Minibinder variants against a thioesterase family protein

The starting design was a 91-residue minibinder that laid four strands against helices and loops of its target, a thioesterase family protein from Gammaproteobacteria.

Target sequence: MFEFHIDPRFSETDALGHINNTVLPVWFEAARADLFRLVHPRLTRDDWPMILASIKVDFIDQIHLGGGVTIRTGIQKIGTKSFTVEQQAFQHDKLVARGEAVLVWFDYRQQTSQPIPEEVRLLLQPHLLENSPA

Starting binder sequence: SNSLTVVLYYDKYDDEYVLTVGVPSKMESAVSRLLNRLRRKNGNIEVYILRDADGYVWFIPIVPAKDKEGLRFLKEFAAFSKREFEKYKRQ

In silico complex, binder last:
């Protein structure tokens, strides 16, 4: 798994000091960067080999200003043409949000999905949550 | 953590080879020293380094496909990393 640290900003709060739920998809997107650099180190748009097919965000607890948030990013499953990213957000060692993202291996020039290359599968496999150290 | 990942990938759009070497974090110093020695010998090779929370470090050197010295660099780095990992396992 990769870890990403965020210090919540005052501009991201509602008036009561709670973080607006609408920032979570943005935080989860930012937290996927290390995983993406692992499979495609040059983050250029012209040859970007993936398309985001769906996201799911579960809002579990309130997130407060004045405490750092840690997002853990791993792989839930690997299909033939897609993989599912699993993300968990913690504040004060408590799970506060959960995310899923389905990425499809995609050729933008041909506008078609493609099987995940074997080399990419070999890079994703060490990050499967069921293979993570206990 | 006790595994080695060595993957070579050809990026046809940039015409480059991307080598990815994942080693246990305890090996980072030894592998970094080798990488730096090889880079002095082969000029400015672009390298990305990633650290995960599972106790691994990932070294990702990238070379143009037409760069024969760069390709030799990738082969040497991969072979050395495998040998260092075998030594690490025996300790």
């Amino acid at each position: 798994m990769f870890e990403f640290h965020i210090d919540p900003r005052f501009s991201e709060t509602d008036a009561l000091g709670h973080i607006n739920n609408t920032v979570l998809p943005v935080w989860f997107e930012a937290a996927r960067a290390d995983l993406f650099r692992l499979v495609h180190p040059r983050l250029t748009r012209d040859d970007w080999p993936m398309i985001l097919a769906s996201i799911k965000v579960d809002f579990i607890d309130q997130i407060h200003l004045g405490g750092g948030v840690t997002i853990r990013t791993g792989i839930q499953k690997i299909g033939t043409k897609s993989f599912t990213v699993e993300q968990q957000a913690f504040q004060h060692d408590k799970l506060v949000a959960r995310g899923e993202a389905v990425l499809v291996w995609f050729d933008y020039r041909q506008q078609t999905s493609q099987p995940i290359p074997e080399e990419v599968r070999l890079l994703l496999q060490p990050h499967l949550l069921e293979n993570s150290p206990a | 953590s006790n595994s080695l990942t060595v993957v070579l990938y050809y990026d046809k759009y940039d015409d480059e080879y991307v080598l990815t070497v994942g080693v246990p974090s305890k090996m980072e110093s030894a592998v970094s020293r080798l990488l730096n020695r090889l880079r002095r010998k082969n000029g400015n090779i672009e390298v990305y380094i990633l650290r995960d929370a599972d106790g691994y470090v990932w070294f990702i050197p990238i070379v143009p496909a037409k760069d024969k010295e760069g390709l030799r660099f990738l082969k040497e780095f991969a072979a050395f990393s495998k040998r260092e990992f075998e030594k690490y396992k025996r300790q």

Binder V7, Y9 and T20 met the helical target patch of E119, L122 and L123. Binder Y48, L50, W58 and I60 covered target R37, L38 and P41, while binder E16 and E46 formed salt bridges with target R42. Binder A53 and D54 hydrogen-bonded to the backbone of target M1. All structures here were modelled, and every effect on binding was calculated rather than measured. Each variant was built on the template, meaning the best design up to that point.

Variant 1. L8V+L50G changed a strand 1 leucine that grazed target E119 and a strand 3 leucine that rested on target R37 and L38. Predicted binding was far weaker. No reliable bound arrangement emerged. Glycine may have cost both packing and strand stability, although neither mutation was tested alone.

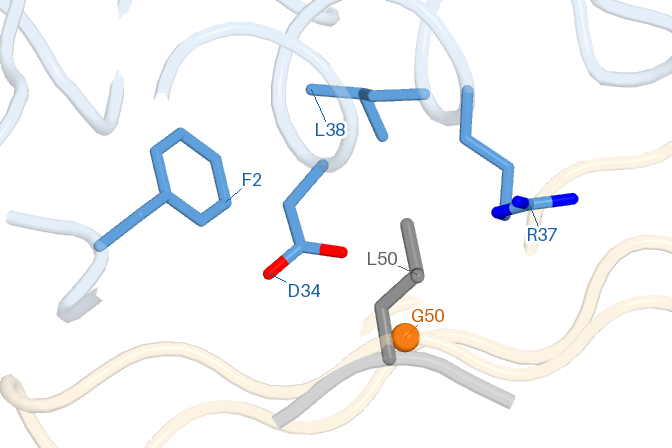
L50G is shown with target F2, D34, R37 and L38, with the old side chain gray, the new one orange and target residues blue. Each close-up shows one of several predicted models, with close polar atoms joined by dashes; only those that persist from model to model count as bonds in the text.

Variant 2. D11S+Y13S replaced a strand 1 aspartate close to the like-charged target D47, and a loop tyrosine that touched target D47 and R109 and hydrogen-bonded to D107. The predicted effect was positive, and this became the template. Binder S11 made no lasting contact, while S13 hydrogen-bonded to target D47. Less repulsion and the new bond may both have helped. Elsewhere, binder L50 traded target R37 for F2, and binder V18 and D52 lost contact with target P41 and H127, respectively.

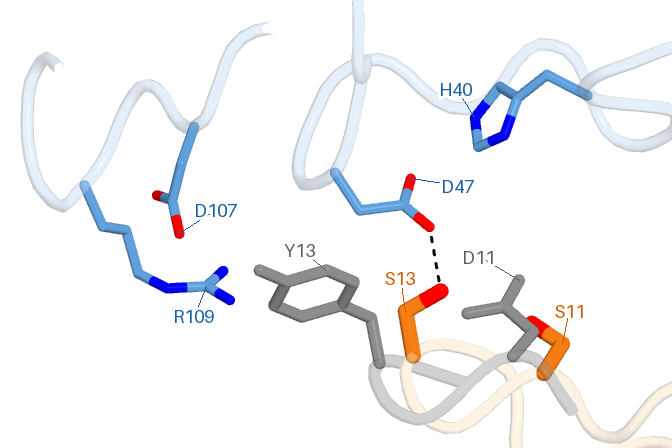
D11S+Y13S is shown with target H40, D47, D107 and R109.

Variant 3. T20V swapped a hydroxyl for a methyl on strand 2, against target L123. Predicted binding was essentially unchanged, so the template stayed. Valine kept the contact, suggesting that the hydroxyl mattered little. Binder Y9 gained hydrogen bonds to the backbone of target L38 and V39, while binder V7 and L50 lost some packing.

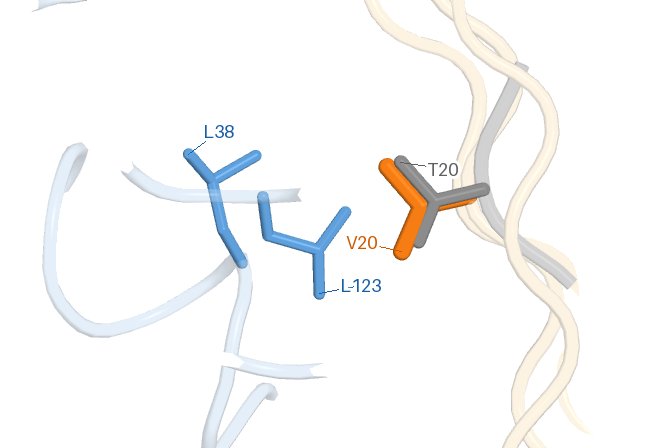
T20V is shown beside target L38 and L123.

Variant 4. Y48W+D54N altered a strand 3 tyrosine, which lay on target R37 and P41 and hydrogen-bonded to R42, and the loop aspartate bonded to target M1. The calculation strongly disfavored the pair. Binder N54 kept its bond, but W48 touched only target R37, and binder I60 also lost target P41. The larger ring may have fitted poorly, though its effect was not isolated.

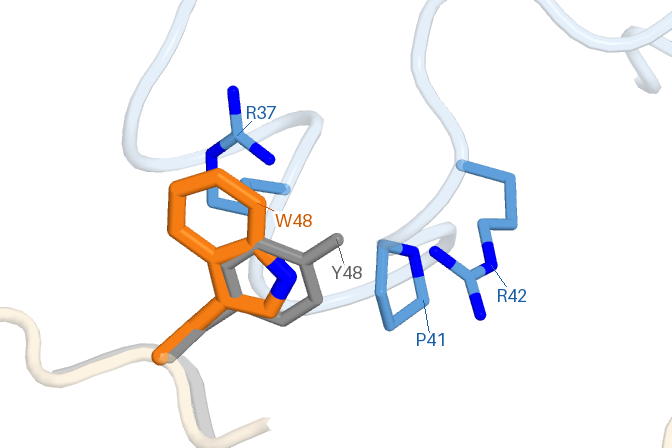
Y48W is shown with target R37, P41 and R42.

Variant 5. E46K+Y48F changed two strand 3 partners of target R42, one salt-bridged and the other hydrogen-bonded. The predicted effect was neutral, and neither mutation was kept. Binder K46 put positive charge near that arginine, while F48 still covered target R37 and P41, and binder L50 regained target R37. Ring packing seemed more important than these polar links.

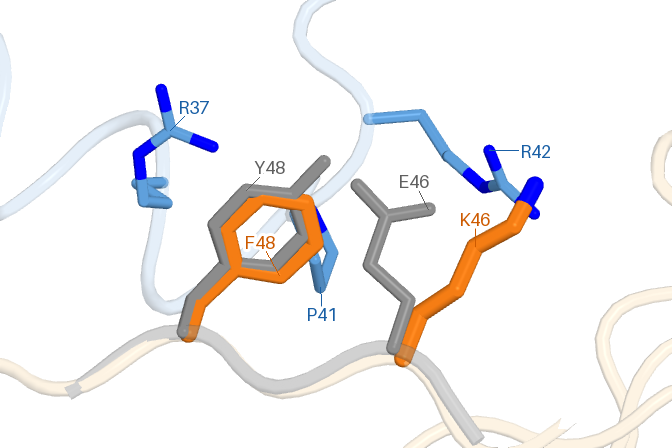
E46K+Y48F is shown with target R37, P41 and R42.

Variant 6. V7M lengthened the strand 1 side chain seated among target E119, L122 and L123. A large predicted loss followed. Methionine kept the first two contacts but lost target L123, suggesting that a long, flexible chain fitted this helix surface less well than compact valine.

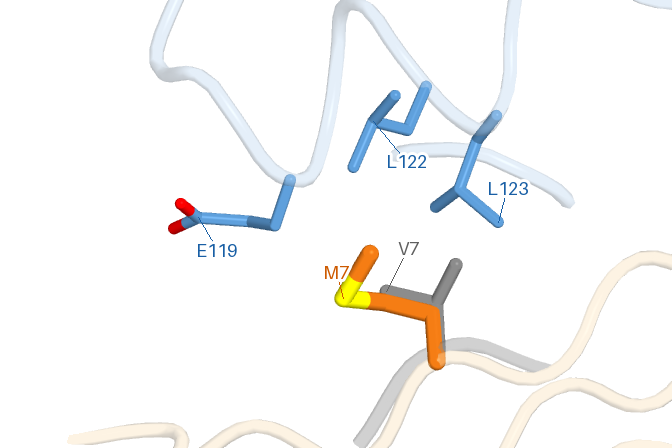
V7M is shown against target E119, L122 and L123.

Variant 7. S13D replaced the loop serine hydrogen-bonded to target D47. Predicted binding held about level, and the template retained serine. Aspartate still touched target D47 but exchanged the bond for a like-charge pairing, as binder L50 regained target R37. The serine's hydrogen bond was therefore probably not essential.

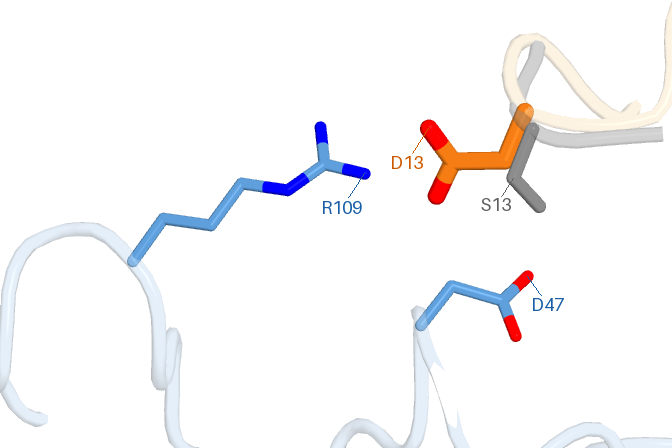
S13D is shown near target D47 and R109.

Variant 8. L50P changed the strand 3 leucine now lying against target F2, D34 and L38. It was expected to reduce affinity sharply. Proline no longer reached target L38, and binder V7, Y48 and D52 also lost contacts, although T5 and Y9 gained some. Lacking a backbone NH, proline probably distorted the strand and shifted the sheet.

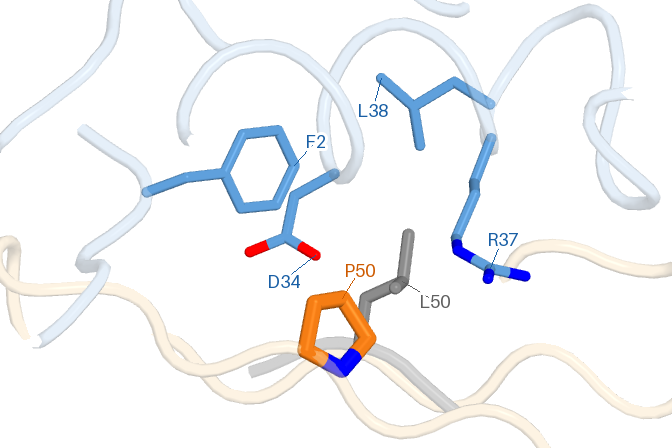
L50P is shown with target F2, D34, R37 and L38.

Variant 9. E16K+D52P replaced a strand 2 glutamate paired with target R42 and a strand 3 aspartate touching target F2. The predicted effect was strongly negative. The binder could not be placed with confidence. Charge reversal, a proline within a strand, or both could have been responsible.

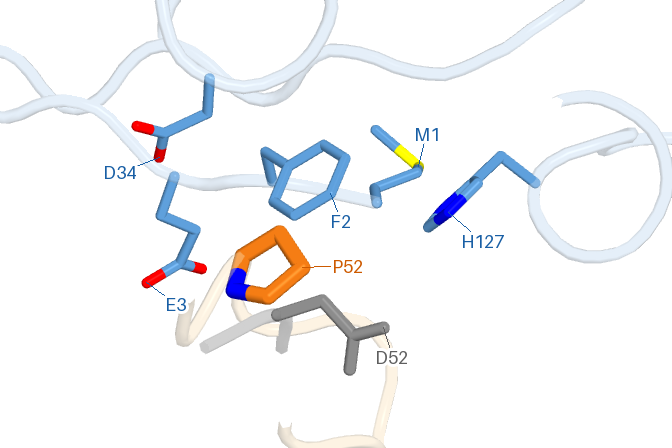
D52P is shown with the variant laid onto the earlier design's pose, near target M1, F2, E3, D34 and H127.

Variant 10. T5L+V7K changed two strand 1 residues, a threonine that brushed target L122 and P126 and the valine on target E119, L122 and L123. Predicted binding was much weaker. Binder L5 reached target L123, while K7 lost it and showed no salt bridge to target E119. The resemblance to V7M suggested a misfit at position 7, though T5L may have contributed.

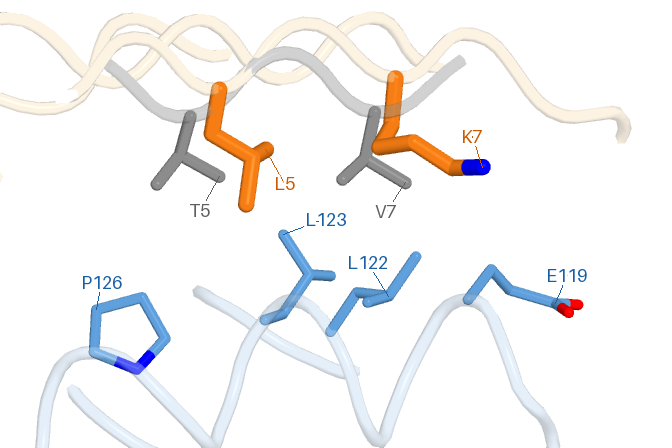
T5L+V7K is shown with target E119, L122, L123 and P126.

Variant 11. V7L added one carbon to the side chain facing target E119, L122 and L123. The calculation disfavored it, though less than methionine. Leucine kept the same partners, so the contacts did not explain the loss. Valine's smaller size or its preference for strands may have mattered.

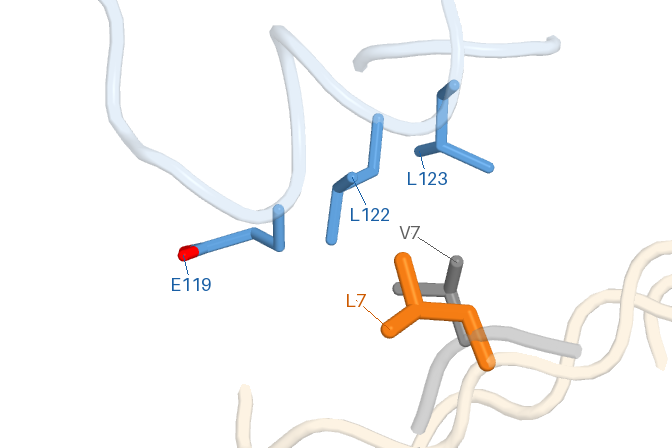
V7L is shown against target E119, L122 and L123.

Variant 12. Y48D put an acid in place of the tyrosine that covered target R37 and P41 and bonded to R42. The predicted loss was large. Binder D48 formed a salt bridge with target R37 but gave up the tyrosine's packing and hydrogen bond. A charge pair apparently could not replace the broad aromatic surface.

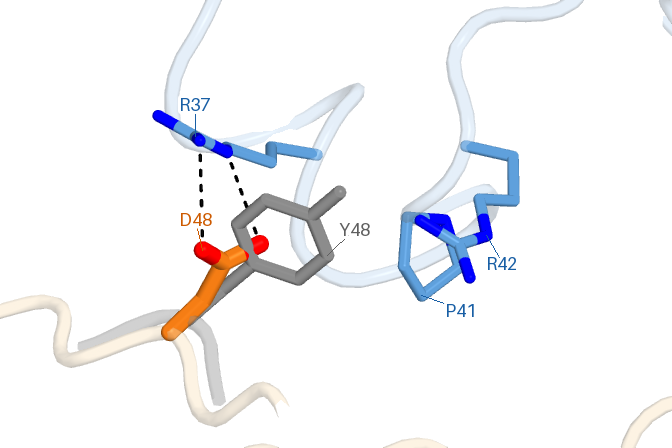
Y48D is shown with target R37, P41 and R42.

Variant 13. V7L+S13A enlarged the valine on target E119, L122 and L123 and removed the hydroxyl bonded to target D47. Predicted binding was weaker. Binder L7 kept valine's partners, and A13 touched target D47 without a hydrogen bond. Since V7L alone fared similarly, it likely accounted for the loss.

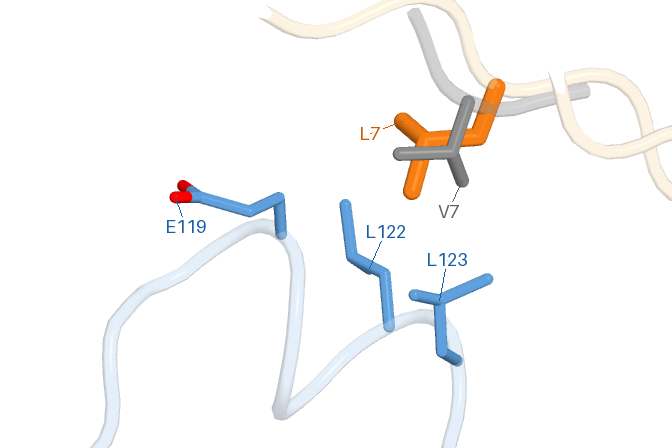
The V7L mutation of this pair is shown with target E119, L122 and L123.

Variant 14. S13K+L50W put larger residues at the loop site bonded to target D47 and the strand site on target F2, D34 and L38. The combination was heavily disfavored by the calculation. No dependable complex was obtained. Tryptophan may have been too bulky, but the lysine's share was unresolved.

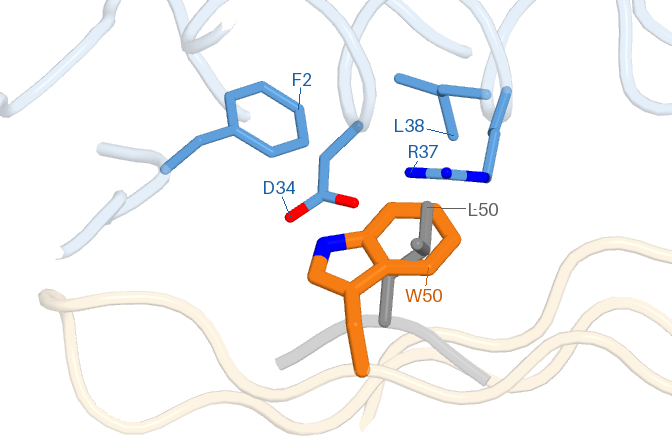
L50W is shown with target F2, D34, R37 and L38.

Variant 15. S3R replaced a loop serine near the binder's N-terminus that had no consistent target contact. It was expected to enhance affinity and was carried into the template. Binder R3 lay against target P126 with no salt bridge evident, so its long chain probably helped by extending the packing at the interface edge.

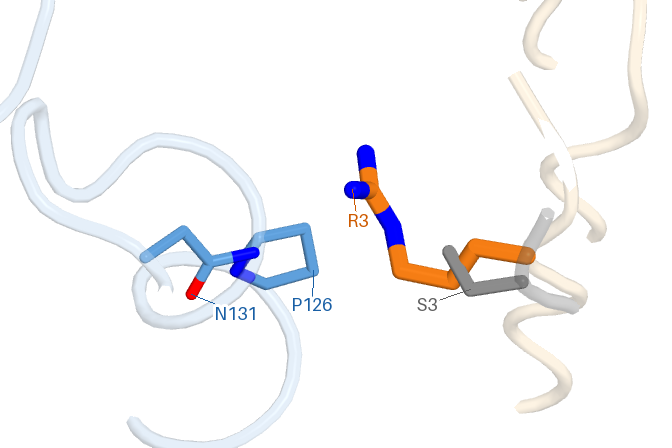
S3R is shown near target P126 and N131.

Variant 16. Y48T+D52L changed the tyrosine contacting target R37, P41 and R42 and the aspartate against target F2, both on strand 3. Predicted binding fell steeply. The binder's placement was too uncertain to assign contacts. Loss of the ring was a plausible cause, as with Y48D, but D52L could not be excluded.

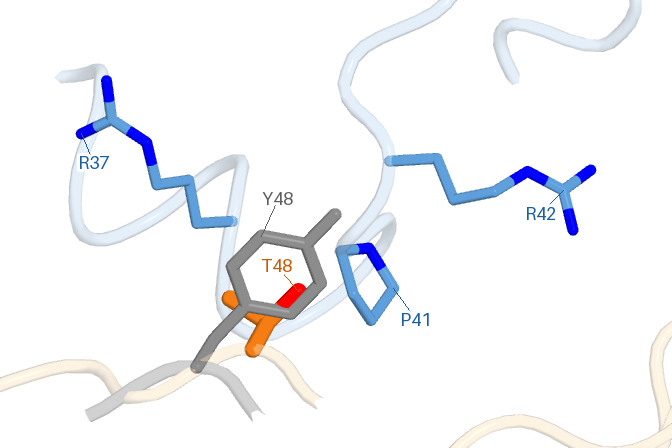
Y48T is shown with target R37, P41 and R42.

Variant 17. D14E+F73L lengthened a loop aspartate that only skimmed target R42 and replaced a helix 2 phenylalanine with no persistent target contact. There was a predicted gain, and both mutations entered the template. Binder E14 rested against target R42, despite like charges nearby at target D46 and D47. Binder L73 stayed off the interface, and Y48 lost its hydrogen bond to target R42. Glutamate's reach or a change within the binder may have helped, but the two were not separated.

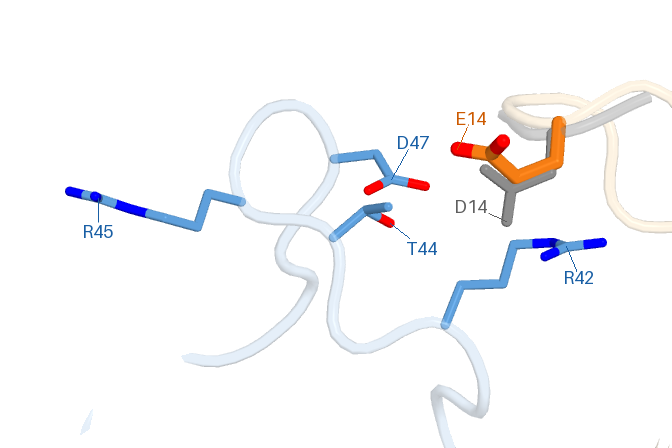
D14E is shown with target R42, T44, R45 and D47.

The best design overall was variant 17, carrying S3R+D11S+Y13S+D14E+F73L. Its predicted binding was far stronger than that of the start, and its interface was modelled with confidence.

Final binder sequence: SNRLTVVLYYSKSEDEYVLTVGVPSKMESAVSRLLNRLRRKNGNIEVYILRDADGYVWFIPIVPAKDKEGLRLLKEFAAFSKREFEKYKRQ

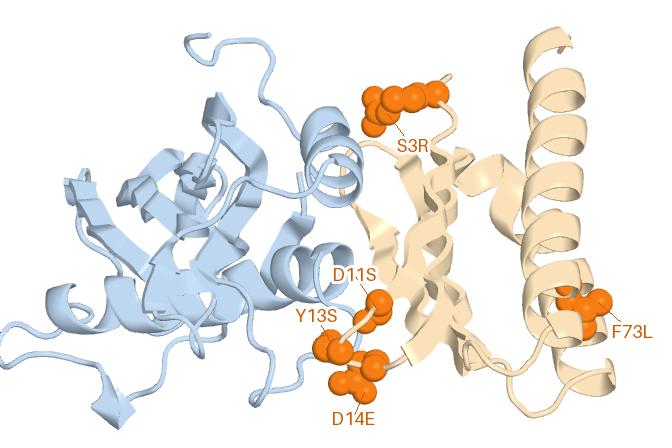
The whole final complex is shown with the target pale blue, the binder pale orange and side chains that differ from the start as orange spheres.

Against this target, the predictions favored a sheet with closely fitted side chains at binder positions 7, 48 and 50. Position 7 did best with compact valine against target E119, L122 and L123. Position 48 suited a tyrosine ring over target R37 and P41, with phenylalanine apparently tolerated, and position 50 suited leucine among target F2, D34, R37 and L38. Binder W58, I60 and I62 added packing, and A53 a backbone hydrogen bond, but these were never varied.

Around the edge, the predictions favored arginine at binder position 3 against target P126, serines at 11 and 13 together near the acidic target D47, and glutamate at 14 beside target R42, in combination with leucine at 73. They argued against longer side chains at 7, aspartate at 48 and proline at 50. On the less certain evidence of paired mutations, they also disfavored tryptophan or threonine at 48, glycine or tryptophan at 50, and proline at 52.